# Tuning a minibinder against an LprI-like protein

A protein surface that mixes charged and nonpolar groups poses a chemical problem: a binder has to cover the greasy patches without stripping water from charges it cannot pair. The target here, a lysozyme inhibitor LprI-like N-terminal domain-containing protein from Enterobacteriaceae, presents such a site, mostly helical, with acids and bases near a tryptophan and a histidine-bearing loop.

Target sequence: MKKIVFLFSTLLISHTLMAADQKDITADNAVDQCLDRYYEFSSECLEDLNEKTEAELKKAYETKLKALERVDYTKWWMGDEDRKKRMIEAFRKSQRGWLTYRDSYCEVATIGEQETHFIGAAWTGCTINMNKRRIKEIQLIVVETTR

Starting 90-residue minibinder: MSKPSPEQRKIFQEYLEVRLRFFLYAAPYDADEDDPDSPLSKAIAELARMLKSGEATVEDYYDFLKRFRETVGEYIIADNLIELIEGFRS

The binder meets the target mainly through helices 1 and 4. All structures and binding outcomes here come from computation, not measurement. Each trial applies one or more swaps to the baseline, the best design so far.

## 1. Glu14→Tyr/Phe22→Met

Binder Glu14 hydrogen-bonds to target His117 and touches Ile119, while binder Phe22 lies against target Asn50, Glu54, Arg102, Trp123 and Thr127. With tyrosine and methionine in place, the binder is predicted to underperform the baseline. No reliable bound arrangement emerges, and neither swap can be singled out. The starting design stays.

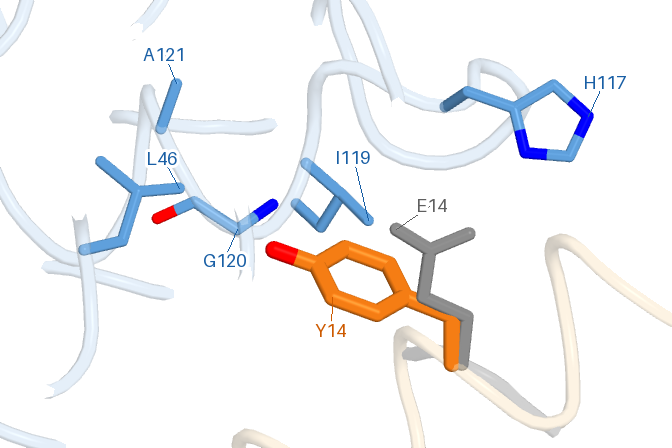
Glu14→Tyr laid onto the baseline pose, with the old side chain gray, the new one orange, and target residues, including His117 and Ile119, blue. Throughout, dashed lines are the polar contacts of just the one model drawn; the text follows the consensus of the predictions, so the two can differ.

## 2. Ala56→Ser/Val58→Ile

Binder Ala56 sits in a loop and Val58 in helix 3, neither in steady contact with the target. According to the structural model, the pair greatly increases binding, and both swaps are carried forward.

The new residues also stay off the target, but contacts shift elsewhere: target Arg96, for instance, loses its salt bridge to binder Glu74 and meets binder Asp30. A subtle adjustment of the fold is possible, though the contacts do not explain the gain.

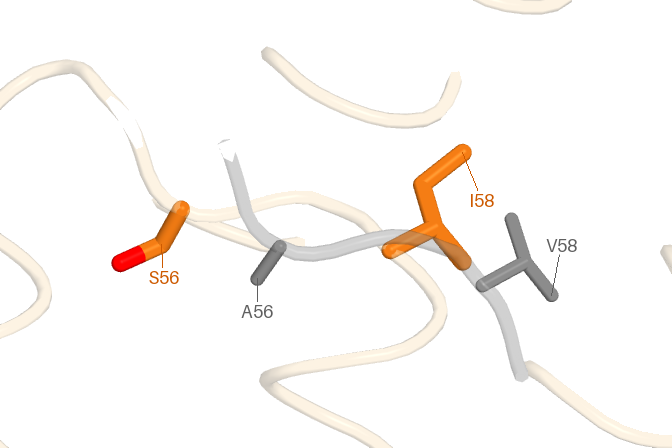
Ala56→Ser/Val58→Ile, with no target residue near enough to draw.

## 3. Glu7→Ser/Ile77→Gln/Asn80→Glu

Binder Glu7, in helix 1, hydrogen-bonds to target His117. In helix 4, Ile77 rests on target Thr100 and Asp103, and binder Asn80 hydrogen-bonds to that same aspartate. On this prediction, the three swaps would make binding much weaker, and they are dropped. The variant has no dependable pose. Placing a glutamate near the target's acids could cause repulsion, but that effect is not isolated.

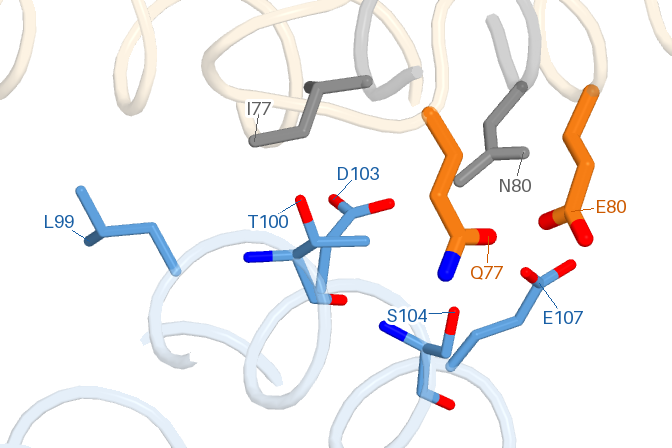
Ile77→Gln/Asn80→Glu laid onto the baseline pose, beside target Thr100, Asp103 and Glu107.

## 4. Arg21→His/Asp32→Ile

Binder Arg21, in helix 1, forms a salt bridge with target Glu47, while the binder's loop residue Asp32 has no steady partner on the target. The predicted outcome for engagement of the target is a loss, so the baseline stands. Neither new residue holds a contact. Histidine is shorter than arginine and mostly neutral, making the missing ion pair a plausible cause, although the loop swap may contribute.

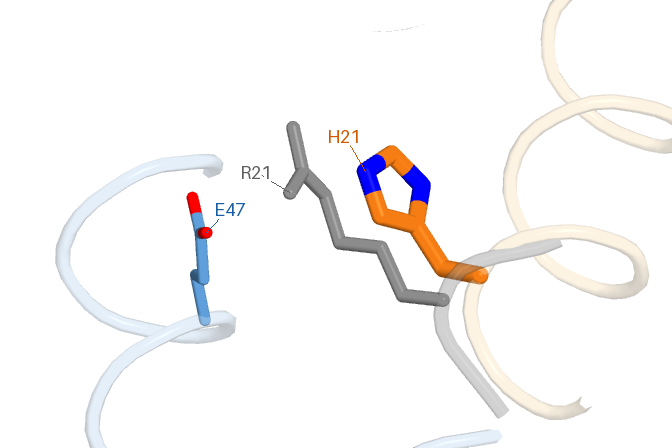
Arg21→His beside target Glu47.

## 5. Tyr25→Lys/Ile77→Asn

Binder Tyr25, in helix 1, covers target Asn50, Glu51 and Glu54, and binder Ile77 leans on target Thr100 and Asp103. In the model, this pair appears detrimental to binding and is set aside.

Binder Lys25 reaches only target Asn50 and Glu54, without a salt bridge, and binder Asn77 makes just a backbone hydrogen bond to target Asp103. Reduced packing at either position may be responsible. Notice that putting a base near acids does not guarantee an ion pair.

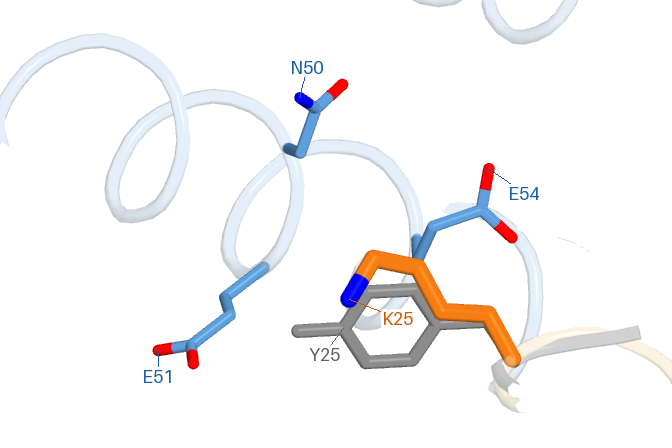
Tyr25→Lys against target Asn50, Glu51 and Glu54.

## 6. Phe22→Ser

In the baseline, the ring of binder Phe22 projects from helix 1 onto target Asn50, Glu54, Trp123 and Thr127. Here's what serine does to this binder: it raises predicted affinity substantially, and it joins the baseline.

Binder Ser22 hydrogen-bonds to target Trp123, and binder Arg19 gains packing against target Glu107. The ring's neighbors are mostly polar, so a small hydroxyl probably suits them better than a bulky hydrophobe. Touching more residues need not mean fitting better.

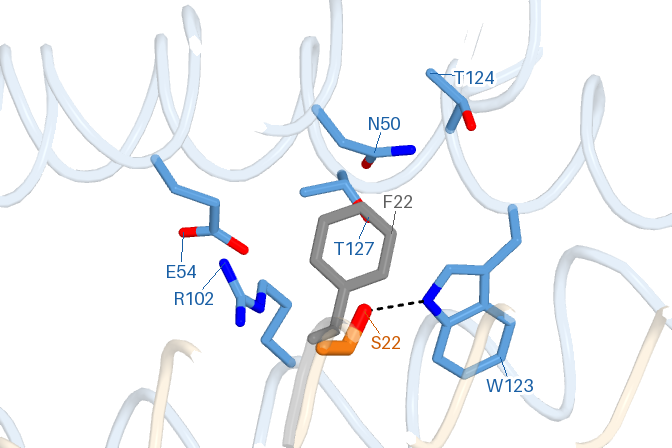
Phe22→Ser among target Asn50, Glu54, Trp123 and Thr127.

## 7. Ile77→Tyr

Binder Ile77 sets a branched aliphatic side chain against target Thr100 and Asp103. With tyrosine in place, the binder is predicted to fall far short of the baseline, so isoleucine stays. Tyr77 makes only a backbone hydrogen bond to target Asp103, and binder Ile76 loses hold of target Thr100. The large, flat ring apparently cannot settle where isoleucine does.

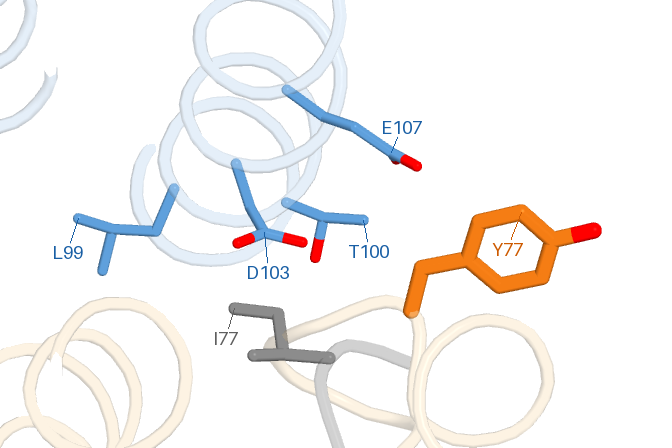
Ile77→Tyr near target Leu99, Thr100, Asp103 and Glu107.

## 8. Glu7→Ser/Lys10→Thr

Both binder residues meet His117 in the target's loop, Glu7 through a hydrogen bond and Lys10 through packing. According to the structural model, these swaps sharply decrease binding, and neither is kept. Ser7 has no lasting contact, and Thr10 only grazes the histidine. This end of helix 1 seems to need long side chains to reach the loop, though the two effects cannot be separated.

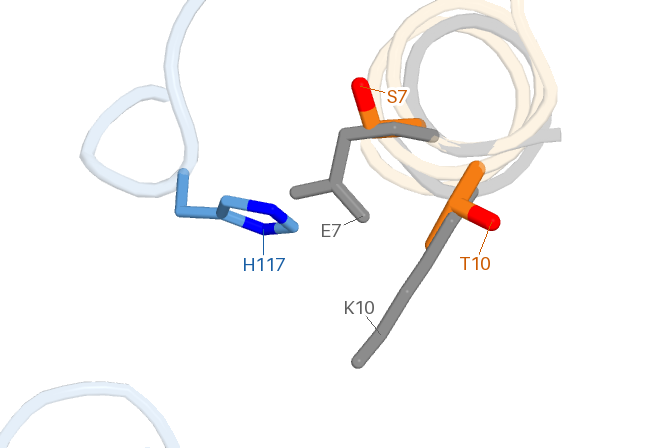
Glu7→Ser/Lys10→Thr beside target His117.

## 9. Asn80→Leu

Binder Asn80, in helix 4, now only brushes target Asp103 and Ser104. On this prediction, leucine would make binding much weaker, so asparagine remains. Binder Leu80 makes marginal contact with target Glu107. A hydrophobe may be unwelcome along this acidic edge, but such light contacts do not account for so large a loss.

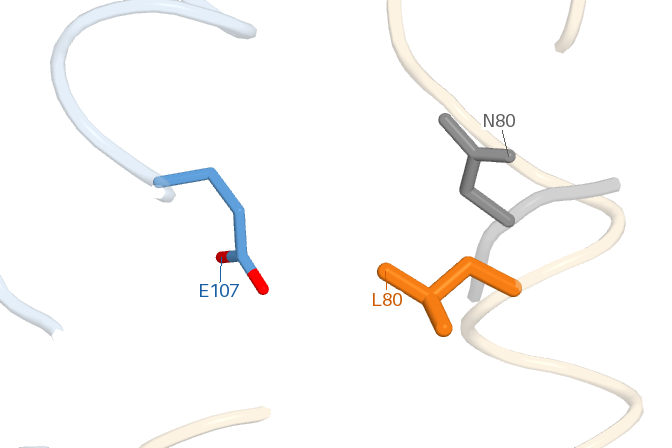
Asn80→Leu near target Glu107, with the old binder laid onto the new pose.

## 10. Val18→Phe/Ser22→Arg

In binder helix 1, Val18 nestles against target Gly120 and Trp123, and binder Ser22 hydrogen-bonds to the tryptophan. The modelled outcome for target engagement is a loss, and the baseline is unchanged.

Phe18 keeps valine's partners, while Arg22 forms a salt bridge with target Glu47 and touches Asn50. However, packing is lost at target Gln114, Thr116 and His117. The added bulk may lever helix 1 away from that loop, outweighing the new ion pair.

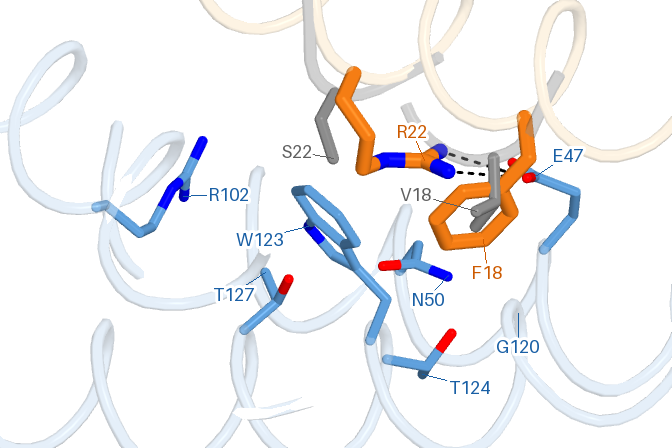
Val18→Phe/Ser22→Arg with target Glu47, Asn50, Gly120 and Trp123.

## 11. Leu24→Lys/Pro28→Ala/Ala78→Gly

Binder Leu24 and Pro28 lie in helix 1 and Ala78 in helix 4, all without steady target contacts. The combination appears beneficial to predicted binding, and all three swaps enter the baseline.

Ala28 just skims target Lys58, and the other two remain off the interface. Replacing proline may regularize the helix, and lysine may suit a solvent-facing position, but the contacts offer no clear explanation and no single swap earns the credit.

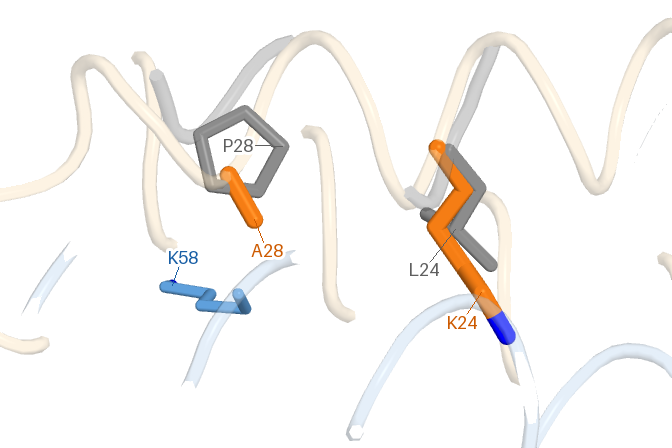
Leu24→Lys/Pro28→Ala with target Lys58.

## 12. Val18→Phe/Arg19→Glu/Ile77→Val

Binder Val18 and Arg19 both touch target Trp123, and the arginine forms salt bridges with target Asp103 and Glu107. Binder Ile77 now rests on target Leu99, Thr100 and Asp103. Here's what these swaps do: they lower predicted affinity steeply, and they are discarded. The model cannot place the variant with confidence. Reversing a charge that faces two acids is a likely contributor, though it is not tested alone.

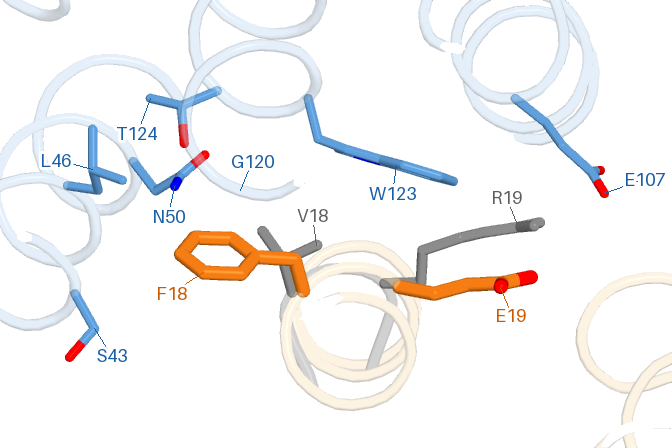
Val18→Phe/Arg19→Glu near target Glu107, Gly120 and Trp123.

## 13. Ile77→Gln

This swap from trial 3 now comes alone, replacing the binder side chain that covers target Leu99, Thr100 and Asp103. With glutamine in place, the binder is expected to trail the baseline by a wide margin, and the swap is rejected.

Gln77 offers only a backbone hydrogen bond to target Asp103. Binder Glu74 and Tyr75 pick up contacts with target Arg96, but these apparently cannot replace isoleucine's nonpolar packing.

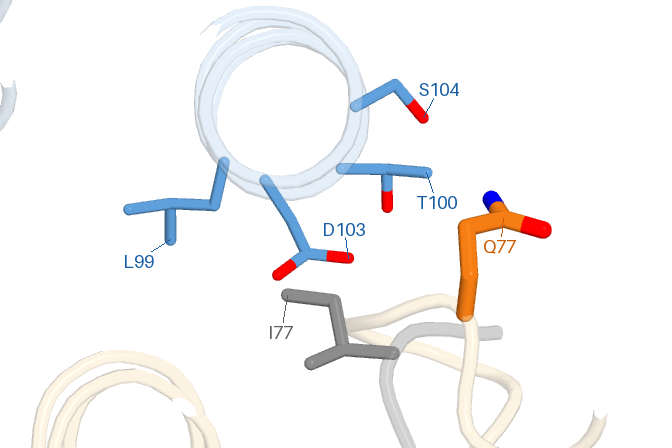
Ile77→Gln beside target Leu99, Thr100, Asp103 and Ser104.

## 14. Ile77→Thr

Against the same patch of target Leu99, Thr100 and Asp103, threonine keeps the branching of binder Ile77 but is smaller and more polar. According to the structural model, it decreases binding, so isoleucine is retained. Thr77 touches only target Asp103. That remnant of packing may explain why the loss is milder than with glutamine or tyrosine.

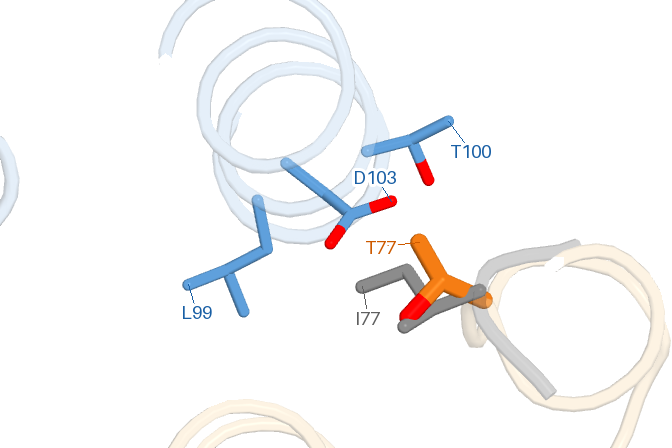
Ile77→Thr against target Leu99, Thr100 and Asp103.

## 15. Tyr29→Leu

Binder Tyr29, near the end of helix 1, contacts target Lys58, Tyr61, Gln95 and Leu99, and hydrogen-bonds to the lysine's backbone. On this prediction, leucine would make binding weaker, and it is not adopted.

Leu29 reaches only target Lys58 and Leu99. Although binder Glu33 gains a salt bridge to that lysine, tyrosine's longer reach and hydrogen bond seem to be worth more.

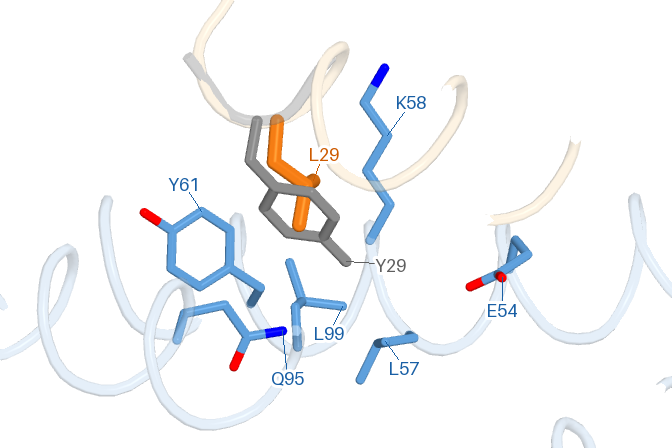
Tyr29→Leu among target Lys58, Tyr61, Gln95 and Leu99.

## 16. Arg19→Met

Binder Arg19 pairs with target Asp103 and Glu107 while lying against Trp123. Methionine is also long and flexible, but uncharged. The computed outcome for target engagement is a large loss, so arginine stays.

Met19 still touches the tryptophan, but both salt bridges vanish, as do the hydrogen bonds from binder Tyr15, Ser22 and Tyr29. The positive charge probably anchors helix 1 in a position that lets those other bonds form.

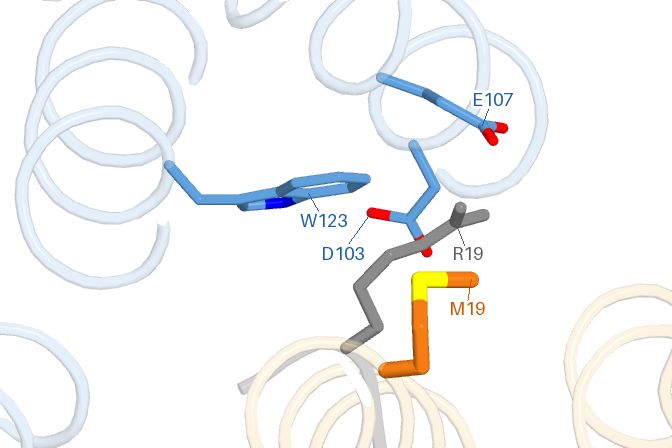
Arg19→Met with target Asp103, Glu107 and Trp123.

## 17. Tyr29→Arg/Asp30→Arg/Ile77→Ser

Binder Tyr29 spans target Lys58, Tyr61, Gln95 and Leu99, binder Asp30 forms a salt bridge with target Arg96, and binder Ile77 covers the patch around target Thr100. In the model, the three swaps appear highly detrimental to binding, and the baseline holds. No trustworthy pose results. The new arginines may be repelled by the target's nearby bases, and serine probably sacrifices packing, but their shares are unknown.

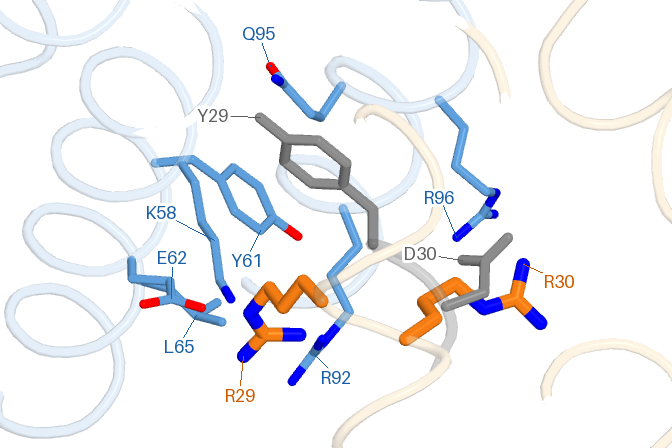
Tyr29→Arg/Asp30→Arg near target Lys58, Tyr61, Gln95 and Arg96.

## The resulting design and the target's preferences

The best design is the baseline set in trial 11, carrying Phe22→Ser/Leu24→Lys/Pro28→Ala/Ala56→Ser/Val58→Ile/Ala78→Gly. It is predicted to bind far better than the start, and its interface is modelled with confidence.

Final sequence: MSKPSPEQRKIFQEYLEVRLRSFKYAAAYDADEDDPDSPLSKAIAELARMLKSGESTIEDYYDFLKRFRETVGEYIIGDNLIELIEGFRS

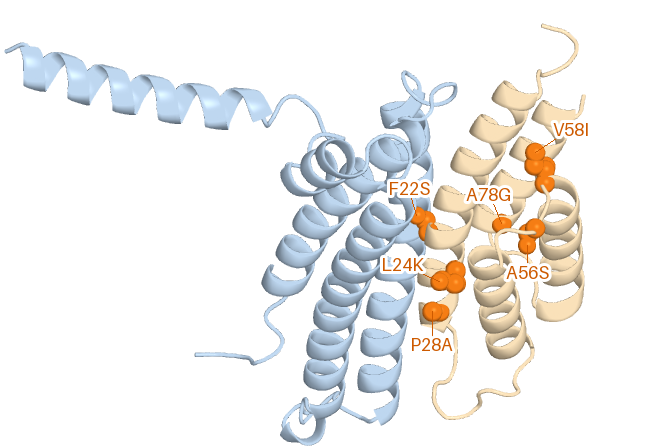
The final complex, with the target pale blue, the binder pale orange, and side chains that differ from the start as orange spheres.

The predictions favor a binder whose helix 1 carries most of the interface. Its clearest need is a positive side chain at position 19, with arginine pairing to target Asp103 and Glu107. At binder position 22, small, polar serine is preferred beside target Trp123, and at position 29, tyrosine supplies both packing and a hydrogen bond to the backbone of target Lys58. On helix 4, the predictions favor isoleucine at 77, against target Leu99, Thr100 and Asp103, and asparagine over leucine at 80.

Combined swaps give more tentative support to long side chains at binder positions 7 and 10 for target His117, to binder Arg21 opposite target Glu47, and to binder Tyr25 over target Glu51 and Glu54. The retained swaps outside the interface also help as groups, for unclear reasons.

On the binder, the predictions argue against removing the charge at 19, crowding 18 and 22 with bulky groups, shortening the residues that reach the target's loop, and putting a polar or aromatic side chain at 77.